# A nanobody against a CheY-like chemotaxis protein from Stella

An aspartate on one of the target's helices marked this site, its carboxylate surrounded by hydrogen-bonding groups from the binder. The target was a CheY-like chemotaxis protein from Stella, possibly a single domain of it, and the binder was a 117-residue nanobody. All structures and effects on binding here were computed, not measured, and may be mistaken.

Target sequence: MNGGDGQGLRVLLLEDEALVAMLMEDMLTDLGCVPVGPFAELAEAQAFVRANPQGMDAAIIDINVAGYPSYPLAQMLKETNVPFAFSTGYDVSGIEPEWRQYPWLRKPFMMPDLEQVLATLRSSVPA

Starting nanobody: DVQLVESGGGVVQPGGSLRLSCVASGYPVSFLSMGWYRQAPGKEREKVAHISTSGSTTYADSAKGRFTISRDESKNTVYLQMNSLRPEDTAAYYCRAADFSSYALYWGQGTLVTVSS

Structure prediction before any mutation:
């Protein structure tokens, strides 16, 4: 990550729990990233991506937001070549089979876990 | 648990300076990810400046070049030096600390800054 040159990796967040969203923002900031959002609603995140297809470099999206699966957003990110990871309170079995090969982060997580996922996402960002 | 107490707010003329202090207790500031936020009347709270556990700093565009966040570990205090103050900087200023090891966020009660001509 090259955030020290005035702009770090812009990471879109979809997370409906306000305290978790604020904590993830601070974690990303500490790691030199630029949080985008956070969005608490799937529709808000979809509208942002639709209006700003180049407004993020990567995303971390909660698999279930306000009782709805986030796969429609994941599909949009896939189609626009934005690397992403799921966040989940469950293990991989809570992710539908067709999505299980994408990176994921189990909540609660520590800073090293987030760093590892970000490194994976950064290696997927076009140069 | 972590407790945060802000001080240093007041009334100042445009172009003036203030230094805000956030004294932490219950945990060393060097282990906390800390920031200053502000909320003007009728507006949402916004981040102004951030200092990471490693000491790296970032600033909102509105603060760059005018405000400096710093940390004094011997006093367990984080500062916000605010220079070239403008009327639009008028707000309540809040200190926030994040402890990543406990998944906890802490807020101070705020200190009022008024910039008036």
């Amino acid at each position: 990550m090259n955030g020290g040159d005035g702009q770090g990796l812009r990471v879109l967040l979809l997370e409906d729990e306000a305290l978790v969203a604020m904590l993830m923002e601070d974690m990303l900031t500490d790691l030199g990233c630029v949080p985008v959002g956070p969005f608490a609603e799937l529709a808000e995140a979809q509208a942002f991506v639709r209006a700003n297809p180049q407004g993020m470099d990567a995303a971390i999206i909660d698999i279930n937001v306000a009782g709805y699966p986030s796969y429609p957003l994941a599909q949009m990110l896939k189609e626009t070549n934005v690397p992403f990871a799921f966040s989940t309170g469950y293990d991989v079995s809570g992710i539908e089979p067709e999505w299980r090969q994408y990176p994921w982060l189990r909540k609660p997580f520590m800073m090293p876990d987030l760093e590892q996922v970000l490194a994976t996402l950064r290696s997927s960002v076009p140069a | 648990d972590v407790q945060l107490v802000e001080s240093g707010g007041g009334v100042v003329q445009p172009g003036g300076s203030l230094r805000l202090s956030c004294v932490a207790s219950g945990y060393p500031v060097s282990f906390l990810s800390m920031g200053w936020y502000r909320q003007a009347p009728g507006k949402e709270r916004e981040k102004v400046a951030h200092i990471s556990t490693s000491g790296s700093t970032t600033y909102a565009d509105s603060a760059k070049g005018r405000f400096t966040i710093s940390r004094d570990e011997s006093k367990n205090t984080v500062y916000l030096q605010m220079n070239s103050l403008r009327p639009e900087d008028t707000a309540a200023y809040y200190c926030r600390a994040a402890d990543f090891s406990s998944y906890a966020l802490y807020w101070g009660q705020g200190t009022l800054v008024t910039v008036s001509s």

Numbering runs sequentially along each chain and follows no antibody scheme. The aspartate was the target's D30, which accepted hydrogen bonds from the nanobody's S33 in CDR1 and from H50 and the T53 backbone in CDR2. One helical turn away, the target's D26 formed a salt bridge with R96 of CDR3. Also in CDR3, F100, Y103 and L105 covered a mostly nonpolar surface made of the target's M22, L23, M27 and P108 to M111.

A script chose the changes, all of them in the nanobody. Each mutant was built on the incumbent, the best design up to that point, and compared with it.

## S52W/L105G

S52W/L105G ranked far lower than the starting design. The mutant could not be placed reliably on the target, so only the old contacts offered clues. S52 in CDR2 had rested against the target's D30, where tryptophan may have been too bulky. L105 in CDR3 had covered the target's M22 and L23, and glycine left no side chain to do so. Either change could have been responsible.

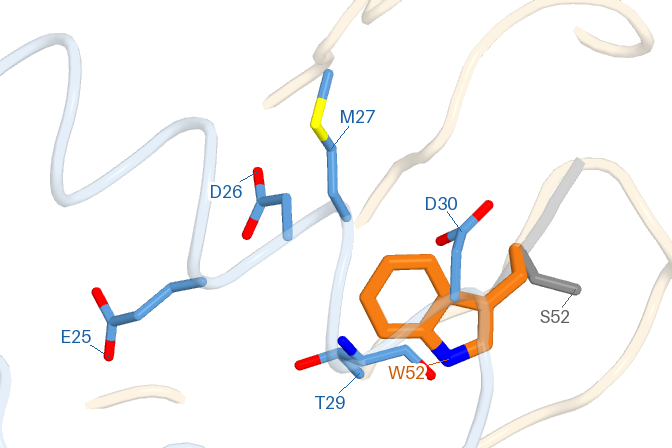
S52W near the target's D26, T29 and D30, with the mutant laid onto the earlier pose, the old side chain gray, the new one orange and target residues blue. Here and below, any dashes link polar atoms that lie close in one sampled model; only those that persist from model to model count as bonds in the text.

## S52N/R96H

Predicted binding was weaker with S52N/R96H. Asparagine at 52 still touched the target's D30, while histidine at 96 replaced the salt bridge to the target's D26 with a hydrogen bond. Histidine is shorter than arginine and usually uncharged, so it was plausibly a poorer partner for a carboxylate. The nanobody's K47 picked up a salt bridge to D26, and its Y37 and W107 met the target's M22 as L105 lost that contact, but these shifts did not make up the difference.

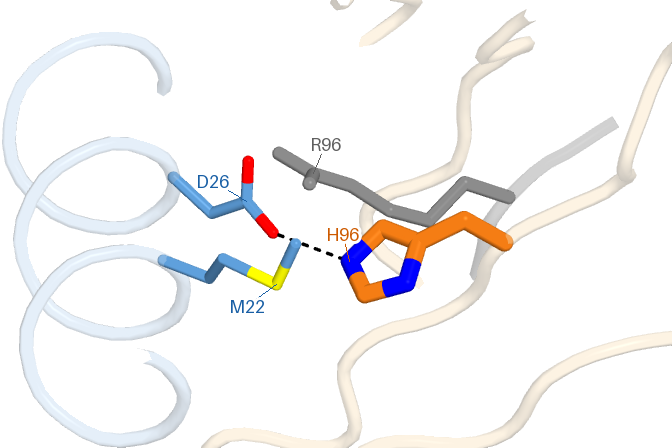
R96H beside the target's M22 and D26.

## A98N/Y103F

A98N/Y103F underperformed badly in silico, and no dependable binding arrangement emerged. Both positions lay in CDR3. A98 had sat against the target's D26, where a larger, polar asparagine might not have fitted. Y103 had contacted the target's L23 and the P108 to M110 loop. Phenylalanine kept the ring and dropped the hydroxyl, but its effect could not be separated from that of A98N.

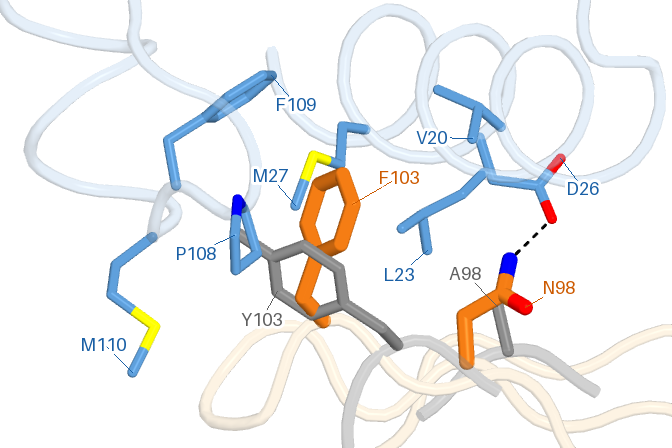
A98N/Y103F with the target's L23, D26, M27 and P108 to M110.

## F100M

F100M alone was predicted to diminish binding sharply. The phenylalanine had spanned the target's L23, D26, M27, D30 and M111, linking the acidic and nonpolar parts of the site. With methionine, the model found no convincing complex. Hydrophobicity by itself was apparently not enough, and a flexible chain probably could not fill the space as a flat, rigid ring did.

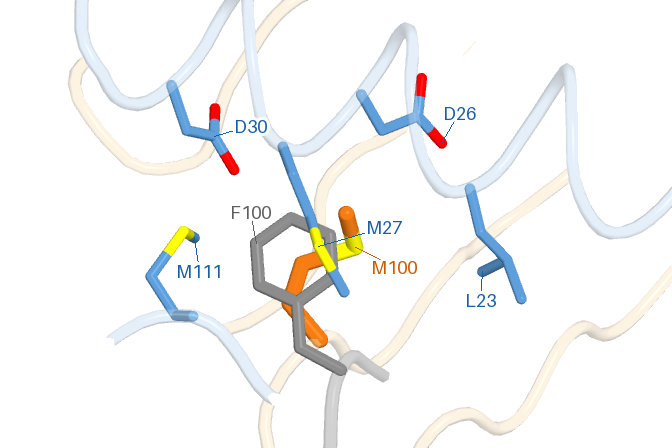
F100M among the target's L23, D26, M27, D30 and M111.

## F100R/Y103L

For F100R/Y103L the predicted effect was strongly negative, and the docking was too uncertain to yield contacts. Arginine might have seemed a match for the target's D26 and D30, but position 100 also faced the nonpolar L23, M27 and M111, where burying a charge would be costly. Leucine at 103 meanwhile offered less surface than tyrosine to the target's P108 to M110 loop.

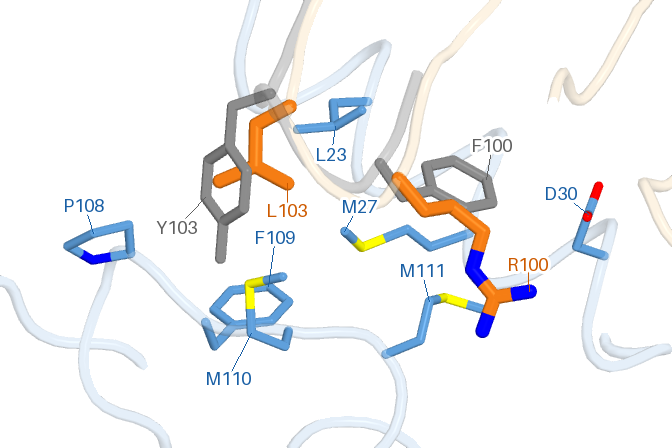
F100R/Y103L laid onto the earlier pose, with the target's L23, M27, D30 and P108 to M111.

## F100G/Y103F

F100G/Y103F ranked much lower, with no settled position on the target. Glycine removed the entire side chain that had lain across the target's L23, M27 and M111, and probably loosened CDR3 too. Given the result for F100M, that could have sufficed, so the mutant said little about phenylalanine at 103.

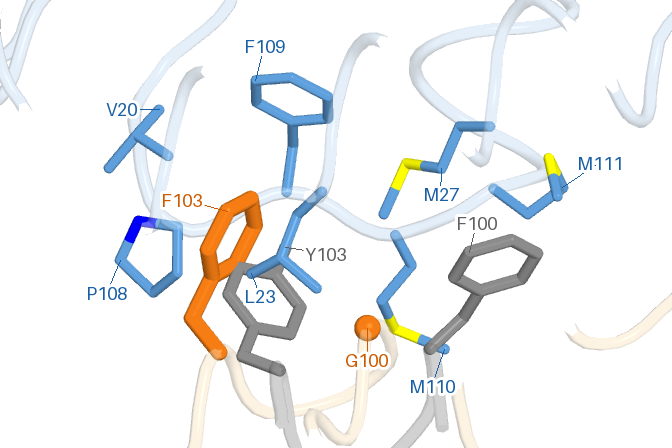
F100G/Y103F with the target's L23, M27 and P108 to M111.

## S33N/L105W

Predicted binding was far weaker for S33N/L105W, whose orientation on the target remained unresolved. S33 in CDR1 had donated a hydrogen bond to the target's D30. Asparagine can also donate, but its longer reach may have spoiled the geometry. Tryptophan at 105 may equally have crowded the target's M22 and L23, where leucine had fitted.

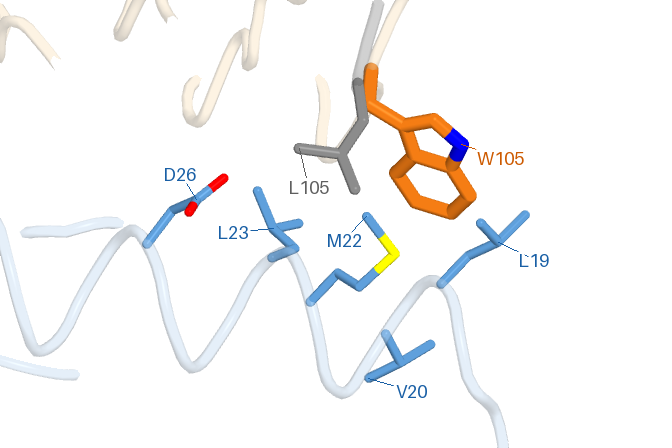
L105W facing the target's L19, M22, L23 and D26.

## T58Y

T58Y was predicted to boost binding and became the incumbent. The threonine in CDR2 had only grazed the target's T29. Tyrosine lay against T29 and G32, where the helix gave way to a loop, and hydrogen-bonded to the T29 backbone. Its length probably paid off by bringing both a ring and a polar group to a little-used edge of the site. The nanobody's Y103 lost contact with the target's F109, but the balance was favorable.

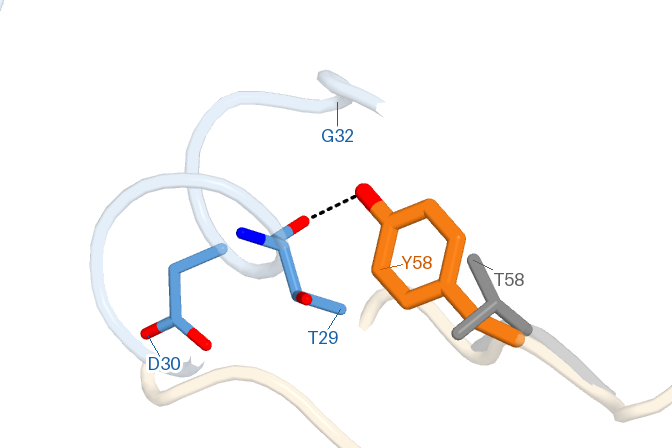
T58Y next to the target's T29, D30 and G32.

## F100Y/L105Y

Added to T58Y, F100Y/L105Y underperformed by a wide margin and gave no trustworthy model of the complex. In the incumbent, F100 touched the target's D26, M27, D30 and M111, while L105 touched L19, M22 and L23. Each tyrosine brought extra bulk and a hydroxyl to a largely nonpolar contact. Either might have been hard to accommodate, and the pair did not reveal which.

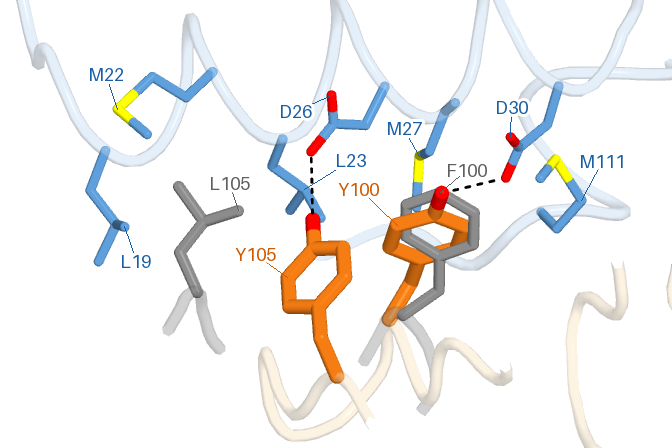
F100Y/L105Y with the target's L19, M22, L23, D26, M27, D30 and M111.

## Y103W/L105I

Y103W/L105I outperformed the incumbent in silico and was carried forward with T58Y. Y103 had been touching the target's L23, M27 and P108. Tryptophan kept these, extended to V20, K107 and F109, and made a hydrogen bond to the F109 backbone. Isoleucine at 105 held the same contacts as leucine, with the target's L19, M22 and L23. The broad indole and its NH donor were the likelier source of the gain, though neither change was tested alone.

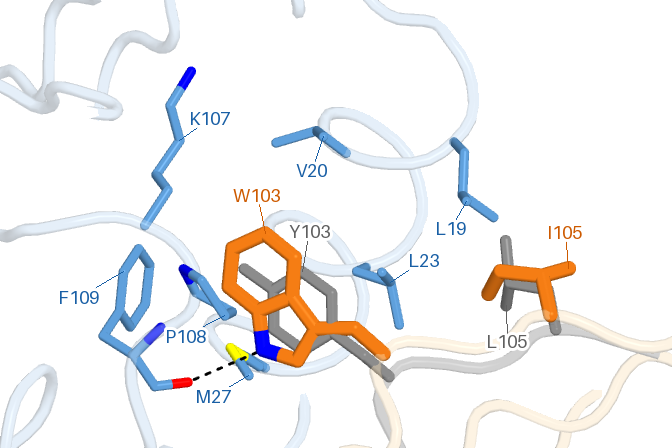
Y103W/L105I with the target's L19, V20, L23, M27 and K107 to F109.

## T53K/T57Y

The predicted effect of T53K/T57Y, both in CDR2, was negative. T53 had made a backbone hydrogen bond to the target's D30, whereas lysine only brushed that residue despite its opposite charge. T57 had been marginally in touch with the target's G3, and tyrosine found no lasting partner.

The neighbors rearranged as well. The nanobody's S33 and H50 lost their hydrogen bonds to D30, S33 turned to the target's D26, and A98 lost contact with D26. A new bond from S52 to D30 seemingly did not compensate for the disturbed network.

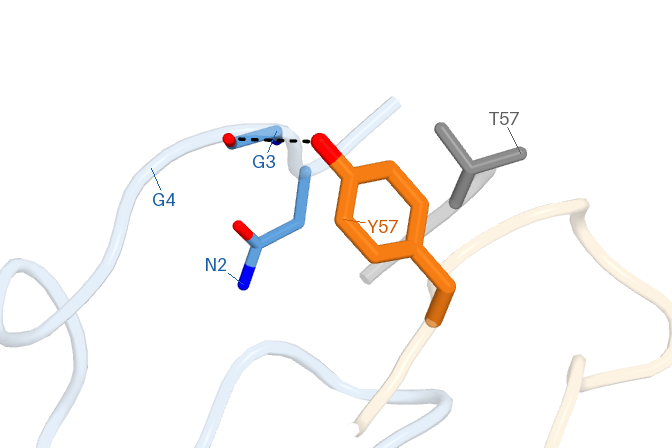
T57Y near the target's N2, G3 and G4.

## S52D

S52D ranked far below the incumbent. Where serine had rested against the target's D30, aspartate put one negative charge close to another, and the hydrogen bonds from the nanobody's S33 and T53 backbone to D30 disappeared. Repulsion was the probable cause. Added nonpolar contacts with the target's M22 and L23 did not rescue the mutant.

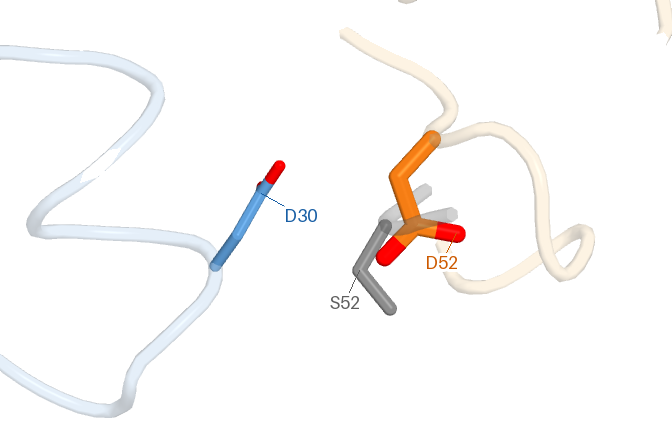
S52D beside the target's D30.

## S33A

With S33A, predicted binding was much weaker. Removing the hydroxyl abolished the hydrogen bond from position 33 to the target's D30, leaving only a faint contact. The nanobody's T53 gained a hydrogen bond to D30, but this was apparently no substitute. A carboxylate enclosed in an interface needs donors in place of water, and serine seemed to supply one at just the right distance.

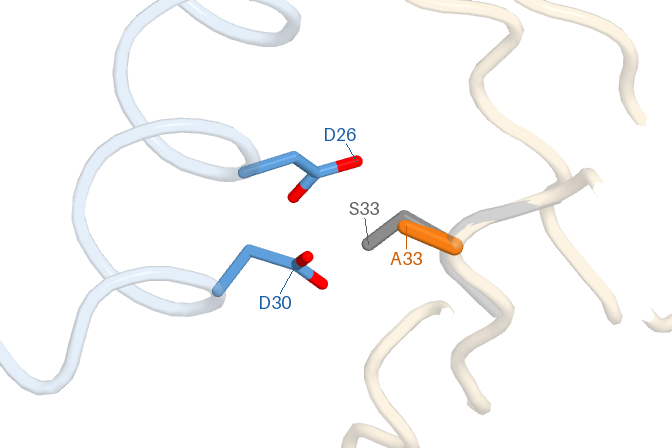
S33A near the target's D26 and D30.

## T57Y/R96H

T57Y/R96H was predicted to diminish binding greatly. Tyrosine at 57 again gave up a glancing contact with the target's G3 and gained nothing stable. Histidine at 96 stayed against the target's M22 but lost the salt bridge to D26, this time without a replacement hydrogen bond. The missing charge pair was the more obvious explanation, although T57Y may have contributed. New contacts from the nanobody's F100 to L23 and W107 to M22 did not offset the loss.

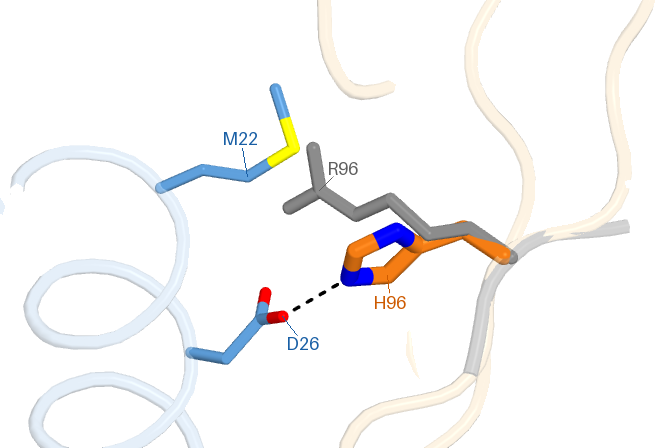
R96H with the target's M22 and D26.

## S52A/T53I

S52A/T53I ranked higher and became the incumbent, retaining T58Y and Y103W/L105I. Alanine sat against the target's D30 as serine had. Isoleucine preserved the hydrogen bond from position 53 to D30, which used the backbone and needed no side-chain hydroxyl. The contacts were essentially unchanged and did not explain the gain or show which change produced it.

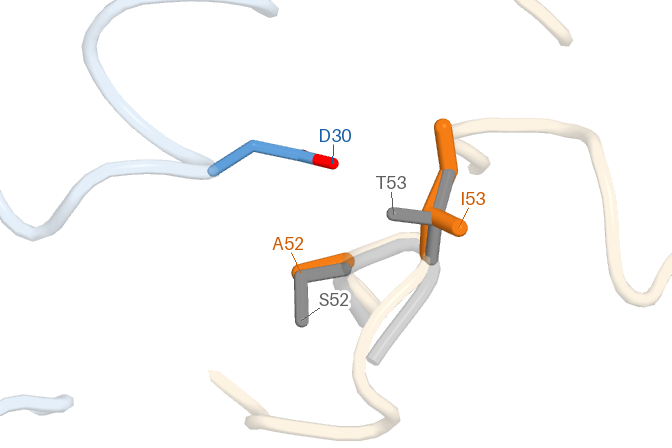
S52A/T53I beside the target's D30.

## H50R/R96N

H50R/R96N underperformed in silico, and the incumbent stayed. H50 in CDR2 had touched the target's D26 and T29 and hydrogen-bonded to D30. Arginine there formed salt bridges with both aspartates but left T29. Asparagine at 96 lost the salt bridge to D26 and was almost out of reach of both it and M22.

Elsewhere, the nanobody's Y37 engaged the target's M22 and D26, and K47 paired with E25. However, I53 and Y58 lost their hydrogen bonds to D30 and T29, and A98 left D26. Relocating the positive charge appeared to cost more in fit than the new pairings returned.

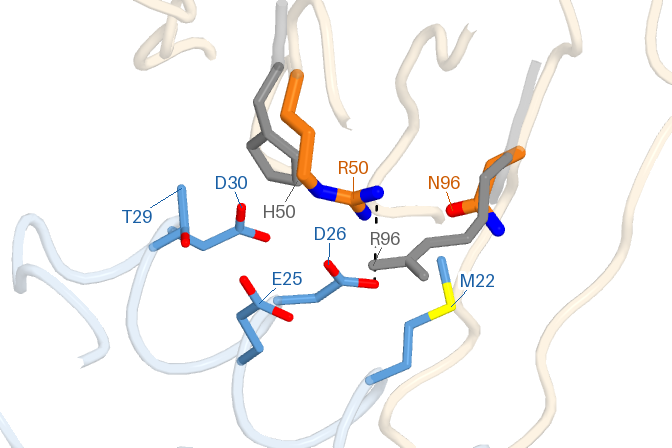
H50R/R96N with the target's M22, E25, D26, T29 and D30.

## The final design

The best design carried S52A/T53I/T58Y/Y103W/L105I. It ranked far higher than the start, and its interface was predicted with confidence.

Final nanobody: DVQLVESGGGVVQPGGSLRLSCVASGYPVSFLSMGWYRQAPGKEREKVAHIAISGSTYYADSAKGRFTISRDESKNTVYLQMNSLRPEDTAAYYCRAADFSSWAIYWGQGTLVTVSS

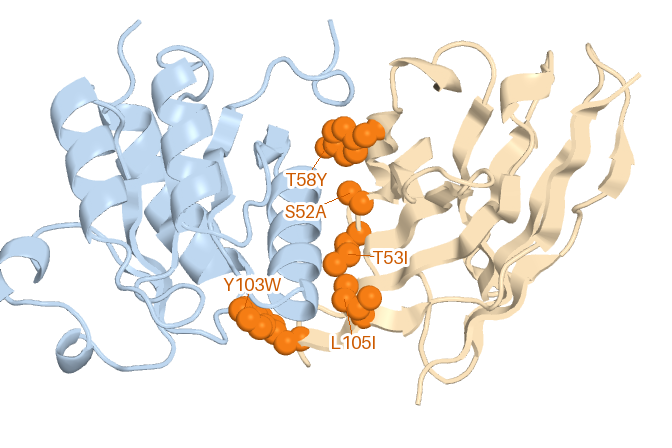
The final complex, with the target pale blue, the nanobody pale orange and the side chains that differ from the start shown as orange spheres.

## What the predictions favored

Around the target's D30, the predictions favored well-placed hydrogen-bond donors on the binder: serine at 33, histidine at 50 and the backbone at 53. Position 52 did best small and uncharged, as alanine alongside isoleucine at 53. The target's D26 was best served by arginine at 96, with a small A98 beside it and, in the final model, a salt bridge from the framework's K47. Every mutant lacking R96 ranked lower, though each carried another change.

On the nonpolar surface, the preferred residues were phenylalanine at 100 over the target's M27 and M111, tryptophan at 103 between the helix and the K107 to F109 loop, and leucine or isoleucine at 105 over L19, M22 and L23. At the edge, tyrosine at 58 suited the target's T29 and G32. Both of the aromatic changes that were kept combined added surface contact with a hydrogen bond to the target's backbone.

The clearest things to avoid, by these predictions, were a negative charge beside D30, loss of the hydroxyl at 33 and loss of the ring at 100. Paired changes also cast doubt on glycine or aromatics at 105, tyrosine at 57, and positive charges introduced at 50, 53 or 100, even with the target's aspartates close by.